# Reshaping a minibinder's interface with QsdR

The starting design is a helical minibinder of 85 residues that rests mainly by its fourth helix against the target, QsdR, a TetR-family protein from Actinomycetes.

Starting binder: GKKIEDMTLKDIFKEAEKIKKKLKEALEKGDSKGLSEVLKELKNSSAYKAFLKFVAKLLGVTEDELSKKEKDFIFSILVAMVVLN

Target: MPSARRVIDHDTALTAARRRFVATGGLPMDEVCRDLNVSRATLYRVVGSRDLLLGDVLWQLARRTLDMAVHETRGAGASGVELLLGTADRFERAVARFAPVQRLLREEPVDALRVLFTGSGRVHERMVDAWAGLLREARRSGELAELPFGVDESAYALVRVGESMLYGDLLAGVVPDGELAERLRRTILCAG

In silico complex, binder last:
Amino acid sequence: MPSARRVIDHDTALTAARRRFVATGGLPMDEVCRDLNVSRATLYRVVGSRDLLLGDVLWQLARRTLDMAVHETRGAGASGVELLLGTADRFERAVARFAPVQRLLREEPVDALRVLFTGSGRVHERMVDAWAGLLREARRSGELAELPFGVDESAYALVRVGESMLYGDLLAGVVPDGELAERLRRTILCAG
Amino acid sequence: GKKIEDMTLKDIFKEAEKIKKKLKEALEKGDSKGLSEVLKELKNSSAYKAFLKFVAKLLGVTEDELSKKEKDFIFSILVAMVVLN
């Protein structure tokens, strides 16, 4: 008998978890089990851990937000460096206004940092990959000059600056500095 | 040993390695007080002092030209880079 036969699958669990997260800013596993009418053992078998499920929820929301930021920045007429700067700015403003993430950061700060920034949630690595994709496309289209640090290092650096904008208060008790972030991003994105 | 103003980015992360280990342990245990104390240790470290000079050089300024707000933001970048890869 194939071991892949399951009552629920990962996509079903992710959808239920995302609905709870958007509604409350939390991920109470017992409530997700009730929503799906499954045991905790069944849920954990499908998703692996709370950290992995929360990381998948946060990534799905982050990817959608990033895609919308790219679309809106292009719609405003930006390309190349200005596309990347405008995308970062729109993404960060959207996350800052998204009450469920702000509640997570406020109510579960250590868990949020663990999921967002370690291998437990795999959010950081997927953000780096997404920004690397944006940089490669801008390079391929001729909109962006050769990067001083290369694509992968530039994507890593951009994500770290963005994490400080989004989570600097939690990381270090500091206020976001949009002017400095823009100066750093221009340094990363421009030959120099 | 290298002087702070001569450190490369790799040297800065090597200097912070012990603190990185403490930060990761505090996060894994959910130890908010331990996290706060280790972040204070990082803020007083030679790694942070070197990172400030490194970033100032990238920006084309001296460290003394950076405001307290700017230095604090740069500290948060170091925290993200040291703790979380």

On binder helix 4, Phe73 nestles among target residues including Met165, Pro176 and Leu180. Binder Ser76 hydrogen-bonds to target Ser164, binder Glu70 forms a salt bridge with target Arg183, and binder Met81 lies against target Arg160. Helices 1 and 3 add hydrophobic contacts. Throughout, residues numbered above 100 are the target's, and the rest are the binder's.

Each candidate carries one or more swaps and is compared with the template, the best design so far. All structures and effects come from computation, with nothing measured experimentally.

## Helix 3 and its hydrophobic patch

The first candidate carries Leu58Phe, and its predicted binding is improved. Leucine only grazes target Phe149 and Thr187, whereas phenylalanine settles against both and reaches Leu184 and Ile188. The larger ring probably fills a hydrophobic hollow. Although binder Leu59 loses contact with Leu180, this candidate becomes the template.

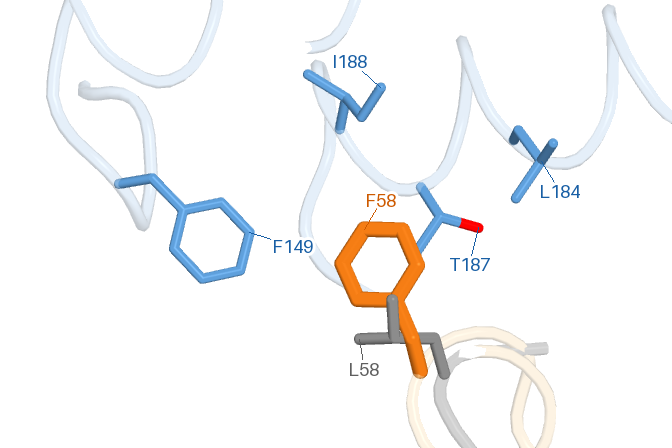
Leu58Phe beside Phe149, Leu184, Thr187 and Ile188, with the old side chain gray, the new one orange and target residues blue. Dashes in these pictures mark polar contacts in a single prediction; the text follows the consensus of the predictions, so the two can differ.

For the Phe58Ile candidate, we'd expect weaker binding than the template's. Of the ring's partners, isoleucine keeps only Thr187, suggesting that a hydrophobic side chain also needs reach here. Phe58 stays.

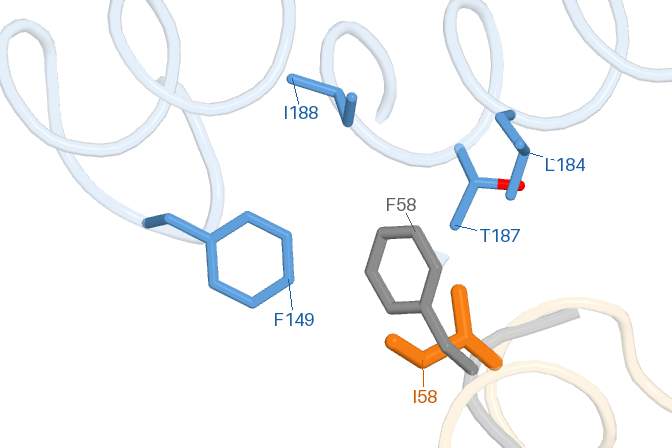
Phe58Ile beside target Phe149, Leu184, Thr187 and Ile188.

## Around the flanks of the interface

Leu27Ile, on helix 1, is predicted to leave binding about unchanged. Both isomers lie against target Leu113, and a backbone hydrogen bond to Arg114 gives way to packing against that residue. The trade appears even, so the template keeps leucine.

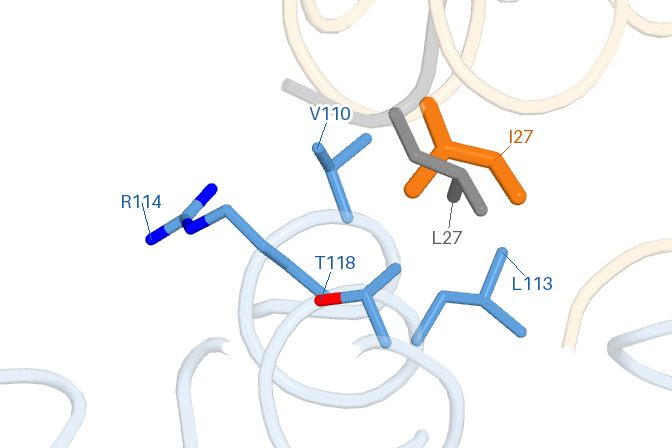
Leu27Ile near target Val110, Leu113, Arg114 and Thr118.

Per the model, Met81Gln on helix 4 probably lowers affinity. Glutamine hydrogen-bonds to target Tyr156 and Arg160 and leans on the tyrosine, but methionine's packing against Arg160 disappears, as does the backbone hydrogen bond from binder Ala80 to that arginine. Polar groups must shed water to pair up, so the new bonds may not repay these losses. Met81 stays.

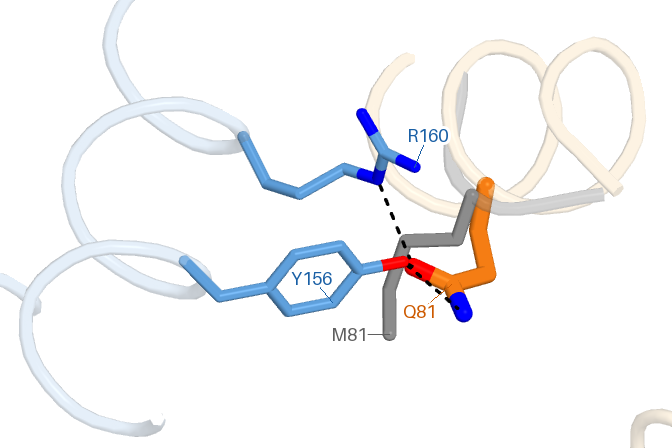
Met81Gln with target Tyr156 and Arg160.

Together, Gly30Met, Phe58Asn and Val61Trp leave the binder's modelled hold far looser. In the template, loop residues Gly30 and Val61 just brush target Val110 and Arg183, respectively. The candidate cannot be placed reliably, so its contacts are unknown. Replacing the Phe58 ring with a small polar group is a plausible cause, but the swaps cannot be separated, and none is kept.

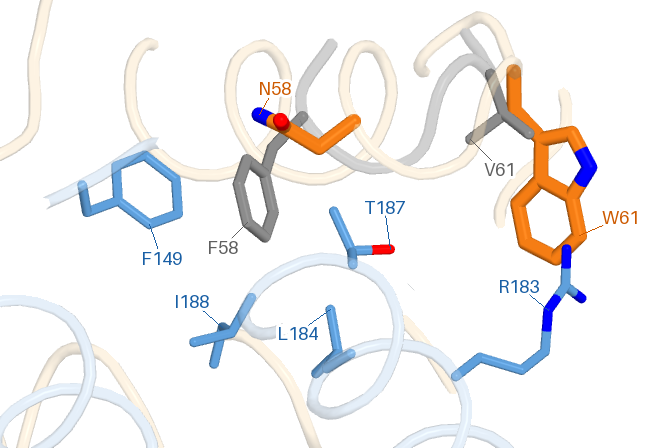
Phe58Asn and Val61Trp with target Phe149, Arg183, Leu184, Thr187 and Ile188.

The next candidate combines Ser32Ile and Leu35Met on helix 2 with Val83Ile on helix 4, and its computed binding is improved. Glancing contacts become close packing for Ile32 against target Val110 and for Ile83 against Phe117, while Met35 only skims Leu113. Binder Leu27 loses its backbone hydrogen bond to Arg114. Covering more hydrophobic surface may explain the gain, though no single swap can claim it. All three enter the template.

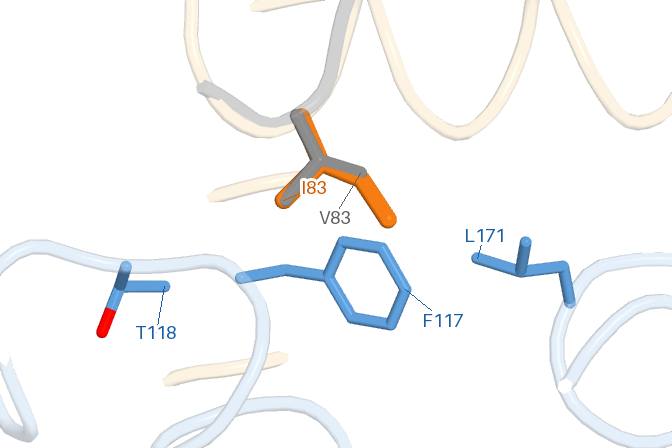
Val83Ile near target Phe117, Thr118 and Leu171.

With Leu27Val, Phe58Ile and Val79Thr, we'd expect binding to be weaker than the template's. Positions 27 and 79 keep their partners, and some packing appears elsewhere, but Ile58 again holds only Thr187. That swap was unfavorable alone and probably contributes here. The template stands.

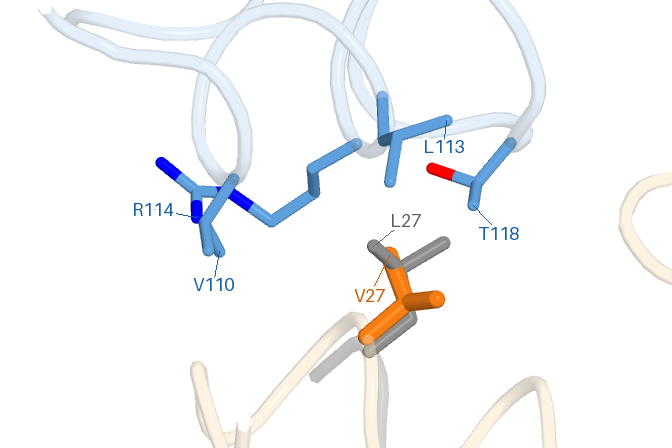
Leu27Val near target Val110, Leu113, Arg114 and Thr118.

Tried on the current template, Leu27Ile is predicted to make a better binder. Isoleucine gives up leucine's packing against target Leu113 and Arg114 and merely brushes Val110. Meanwhile, binder Met35 settles onto Leu113, and Ala80 onto Leu171. The swap was neutral before Met35 arrived, so perhaps it helps by making room for that methionine. Ile27 is carried forward, showing that a neutral swap can merit another try once its neighbors change.

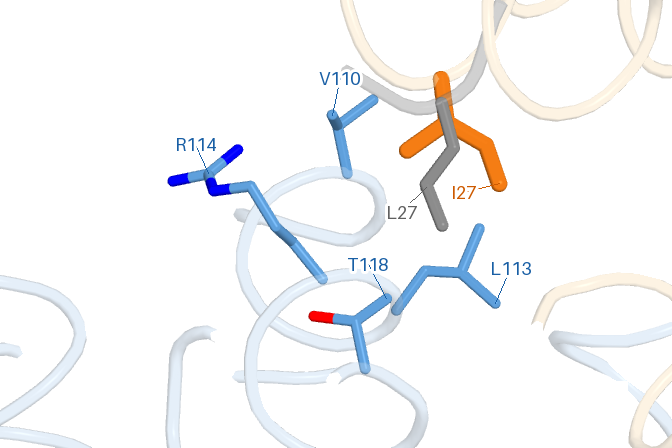
Leu27Ile beside target Val110, Leu113, Arg114 and Thr118.

## The surface around target Arg160 and Leu171

According to the model, combining Lys2Tyr, Met81Phe and Asn85Thr probably lowers affinity sharply. Position 2 has no lasting target contact either way, and position 85 shifts its light touch from Arg160 to Tyr156. Phe81 retains methionine's partners, Tyr156 and Arg160, but binder Ala80 loses Phe117 and Leu171. A rigid ring might disturb the seating of the helix, although the other swaps could contribute. All are dropped.

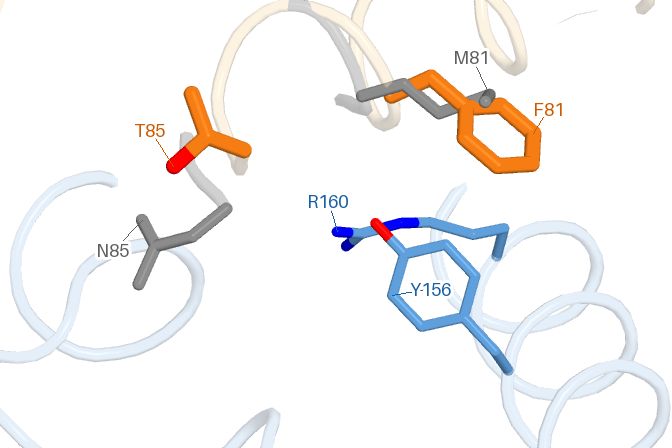
Met81Phe and Asn85Thr with target Tyr156 and Arg160.

Ala80Arg leaves the predicted hold looser than the template's. Arginine keeps alanine's contacts with target Phe117 and Arg160, adds Glu163 and Ser164, and hydrogen-bonds to the Tyr167 backbone, while losing Leu171. Fitting a long, charged side chain into this close-packed spot may cost more than the added contacts return. Ala80 stays.

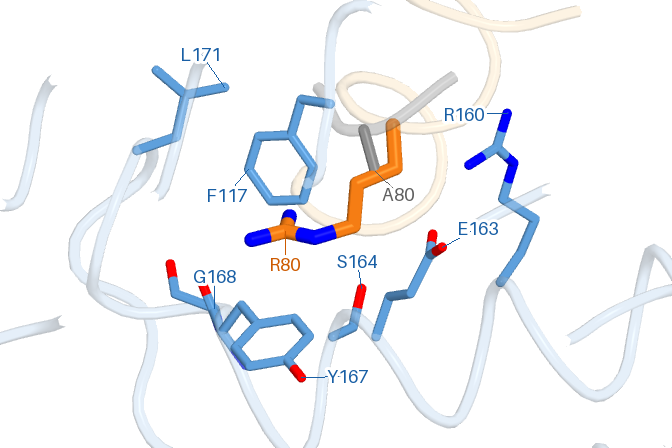
Ala80Arg among target Phe117, Arg160, Glu163, Ser164, Tyr167 and Leu171.

In the Val79Thr candidate, modelled binding is impaired. Both side chains rest against target Leu171 and have similar shapes, but threonine replaces a methyl with a hydroxyl. That group probably suits leucine's nonpolar surface poorly, and valine is retained.

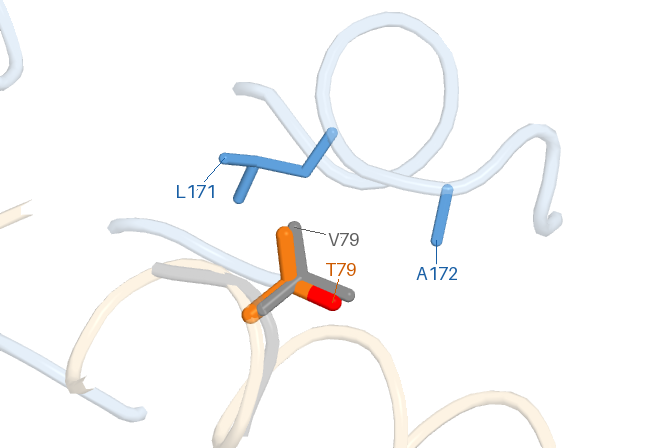
Val79Thr beside target Leu171 and Ala172.

For Leu39Val on helix 2, we'd expect binding roughly on par with the template's. Leucine only skims target Leu171 and Ala172, and valine still skims Leu171, so there seems to be little to lose. The template keeps Leu39.

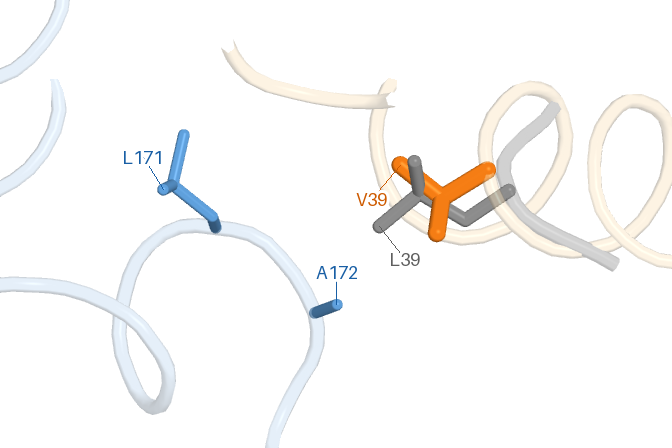
Leu39Val near target Leu171 and Ala172.

Ile83Ala is predicted to make a poorer binder. Alanine scarcely reaches target Phe117, where isoleucine sat snugly, and binder Ala80 also loses Phe117 and Leu171. Bulk at position 83 appears to support the packing around it, and Ile83 stays.

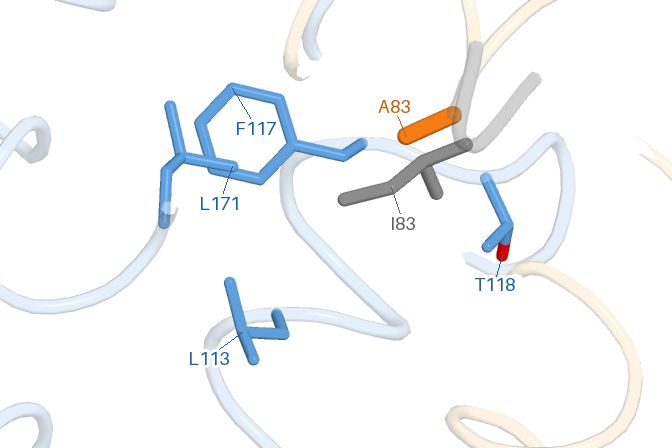
Ile83Ala with target Leu113, Phe117, Thr118 and Leu171.

## Helix 4 and the loop leading into it

Per the model, Glu65Asp probably does little to affinity. Neither side chain makes steady contact with the target from this loop, and the negative charge is conserved. The template is unchanged.

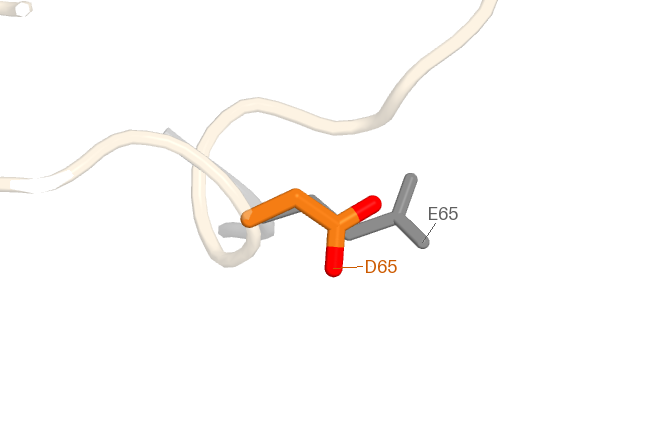
Glu65Asp, with no target residue close enough to draw.

Phe73Trp leaves the computed grip on the target far looser. Tryptophan keeps all of phenylalanine's partners, adds Val161 and Leu184, and hydrogen-bonds to the Ser164 backbone. However, binder Lys69 loses target Asp177, and binder Asp72 loses Val174. The bigger ring may overfill the pocket and pry away the start of the helix. Phe73 stays.

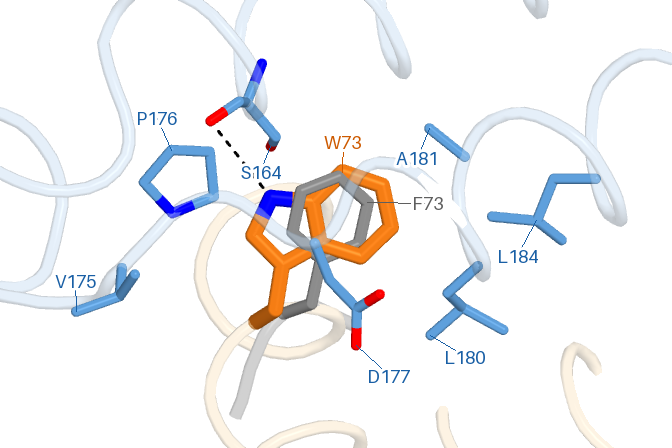
Phe73Trp among target Ser164, Pro176, Asp177, Leu180, Ala181 and Leu184.

With Leu59Met, Ser76Val and Ala80Met together, predicted binding is severely impaired. Met59 adds target Leu180, and Met80 reaches Glu163, Ser164 and Tyr167. Val76 makes packing contacts but cannot reproduce serine's hydrogen bond to Ser164, and the backbone bond from binder Ile77 to Ser164 also goes. Binder Phe58 and Phe73 lose some packing too. Lost polar anchoring and crowding are both plausible causes, and the set is discarded.

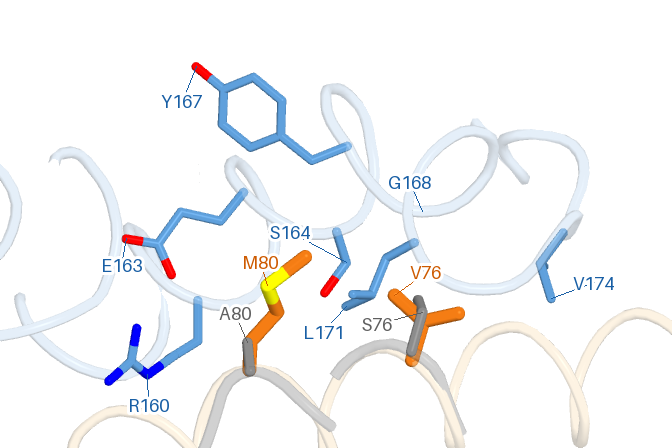
Ala80Met and Ser76Val among target Arg160, Glu163, Ser164, Tyr167, Leu171 and Val174.

Against the template, Met81Leu is predicted to make a much poorer binder. Leucine lies against target Tyr156 and Arg160 just as methionine does, and binder Asn85 even gains a hydrogen bond to Tyr156. The contacts do not explain the drop. Met81 stays.

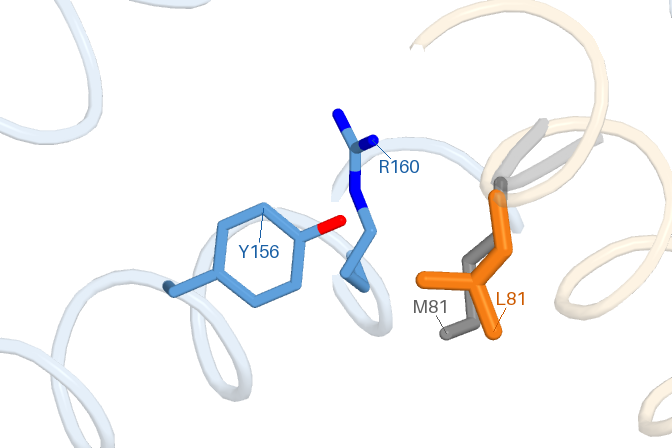
Met81Leu with target Tyr156 and Arg160.

## The whole interface

The best design carries Leu27Ile, Ser32Ile, Leu35Met, Leu58Phe and Val83Ile. It is predicted to bind far better than the starting design, and its interface is modelled with confidence.

Final binder: GKKIEDMTLKDIFKEAEKIKKKLKEAIEKGDIKGMSEVLKELKNSSAYKAFLKFVAKFLGVTEDELSKKEKDFIFSILVAMVILN

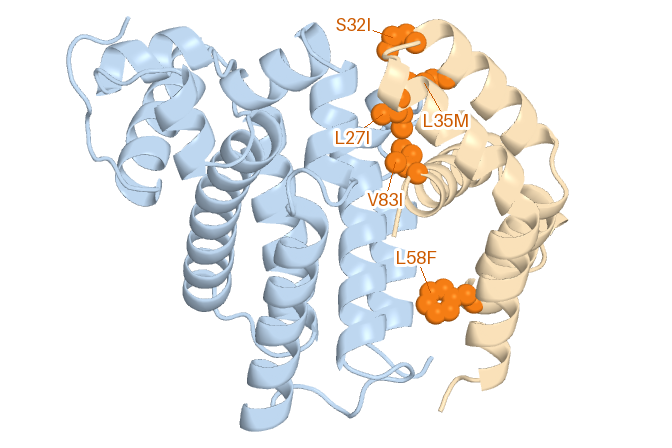
The final complex, with the target pale blue, the binder pale orange and side chains that differ from the start as orange spheres.

The predictions favor a closely seated helix 4, with phenylalanine at 73, nonpolar valine at 79 against target Leu171, small alanine at 80 and isoleucine at 83 against Phe117. At 81, beside Tyr156 and Arg160, flexible, unbranched methionine fares best of the residues tried. The best design also retains Ser76's hydrogen bond to Ser164 and Glu70's salt bridge to Arg183, though neither is tested alone.

Around that helix, the predictions favor an aromatic ring at 58 that spans the patch from target Phe149 to Ile188, along with the hydrophobic combination of Ile27, Ile32 and Met35 near Val110 and Leu113. They argue against shrinking 58 or 83, adding polarity at 79 or 81, and placing leucine at 81, tryptophan at 73 or arginine at 80. Extra bulk seems most useful where a side chain falls just short of a hydrophobic surface, while at snug positions it can add contacts and still weaken predicted binding.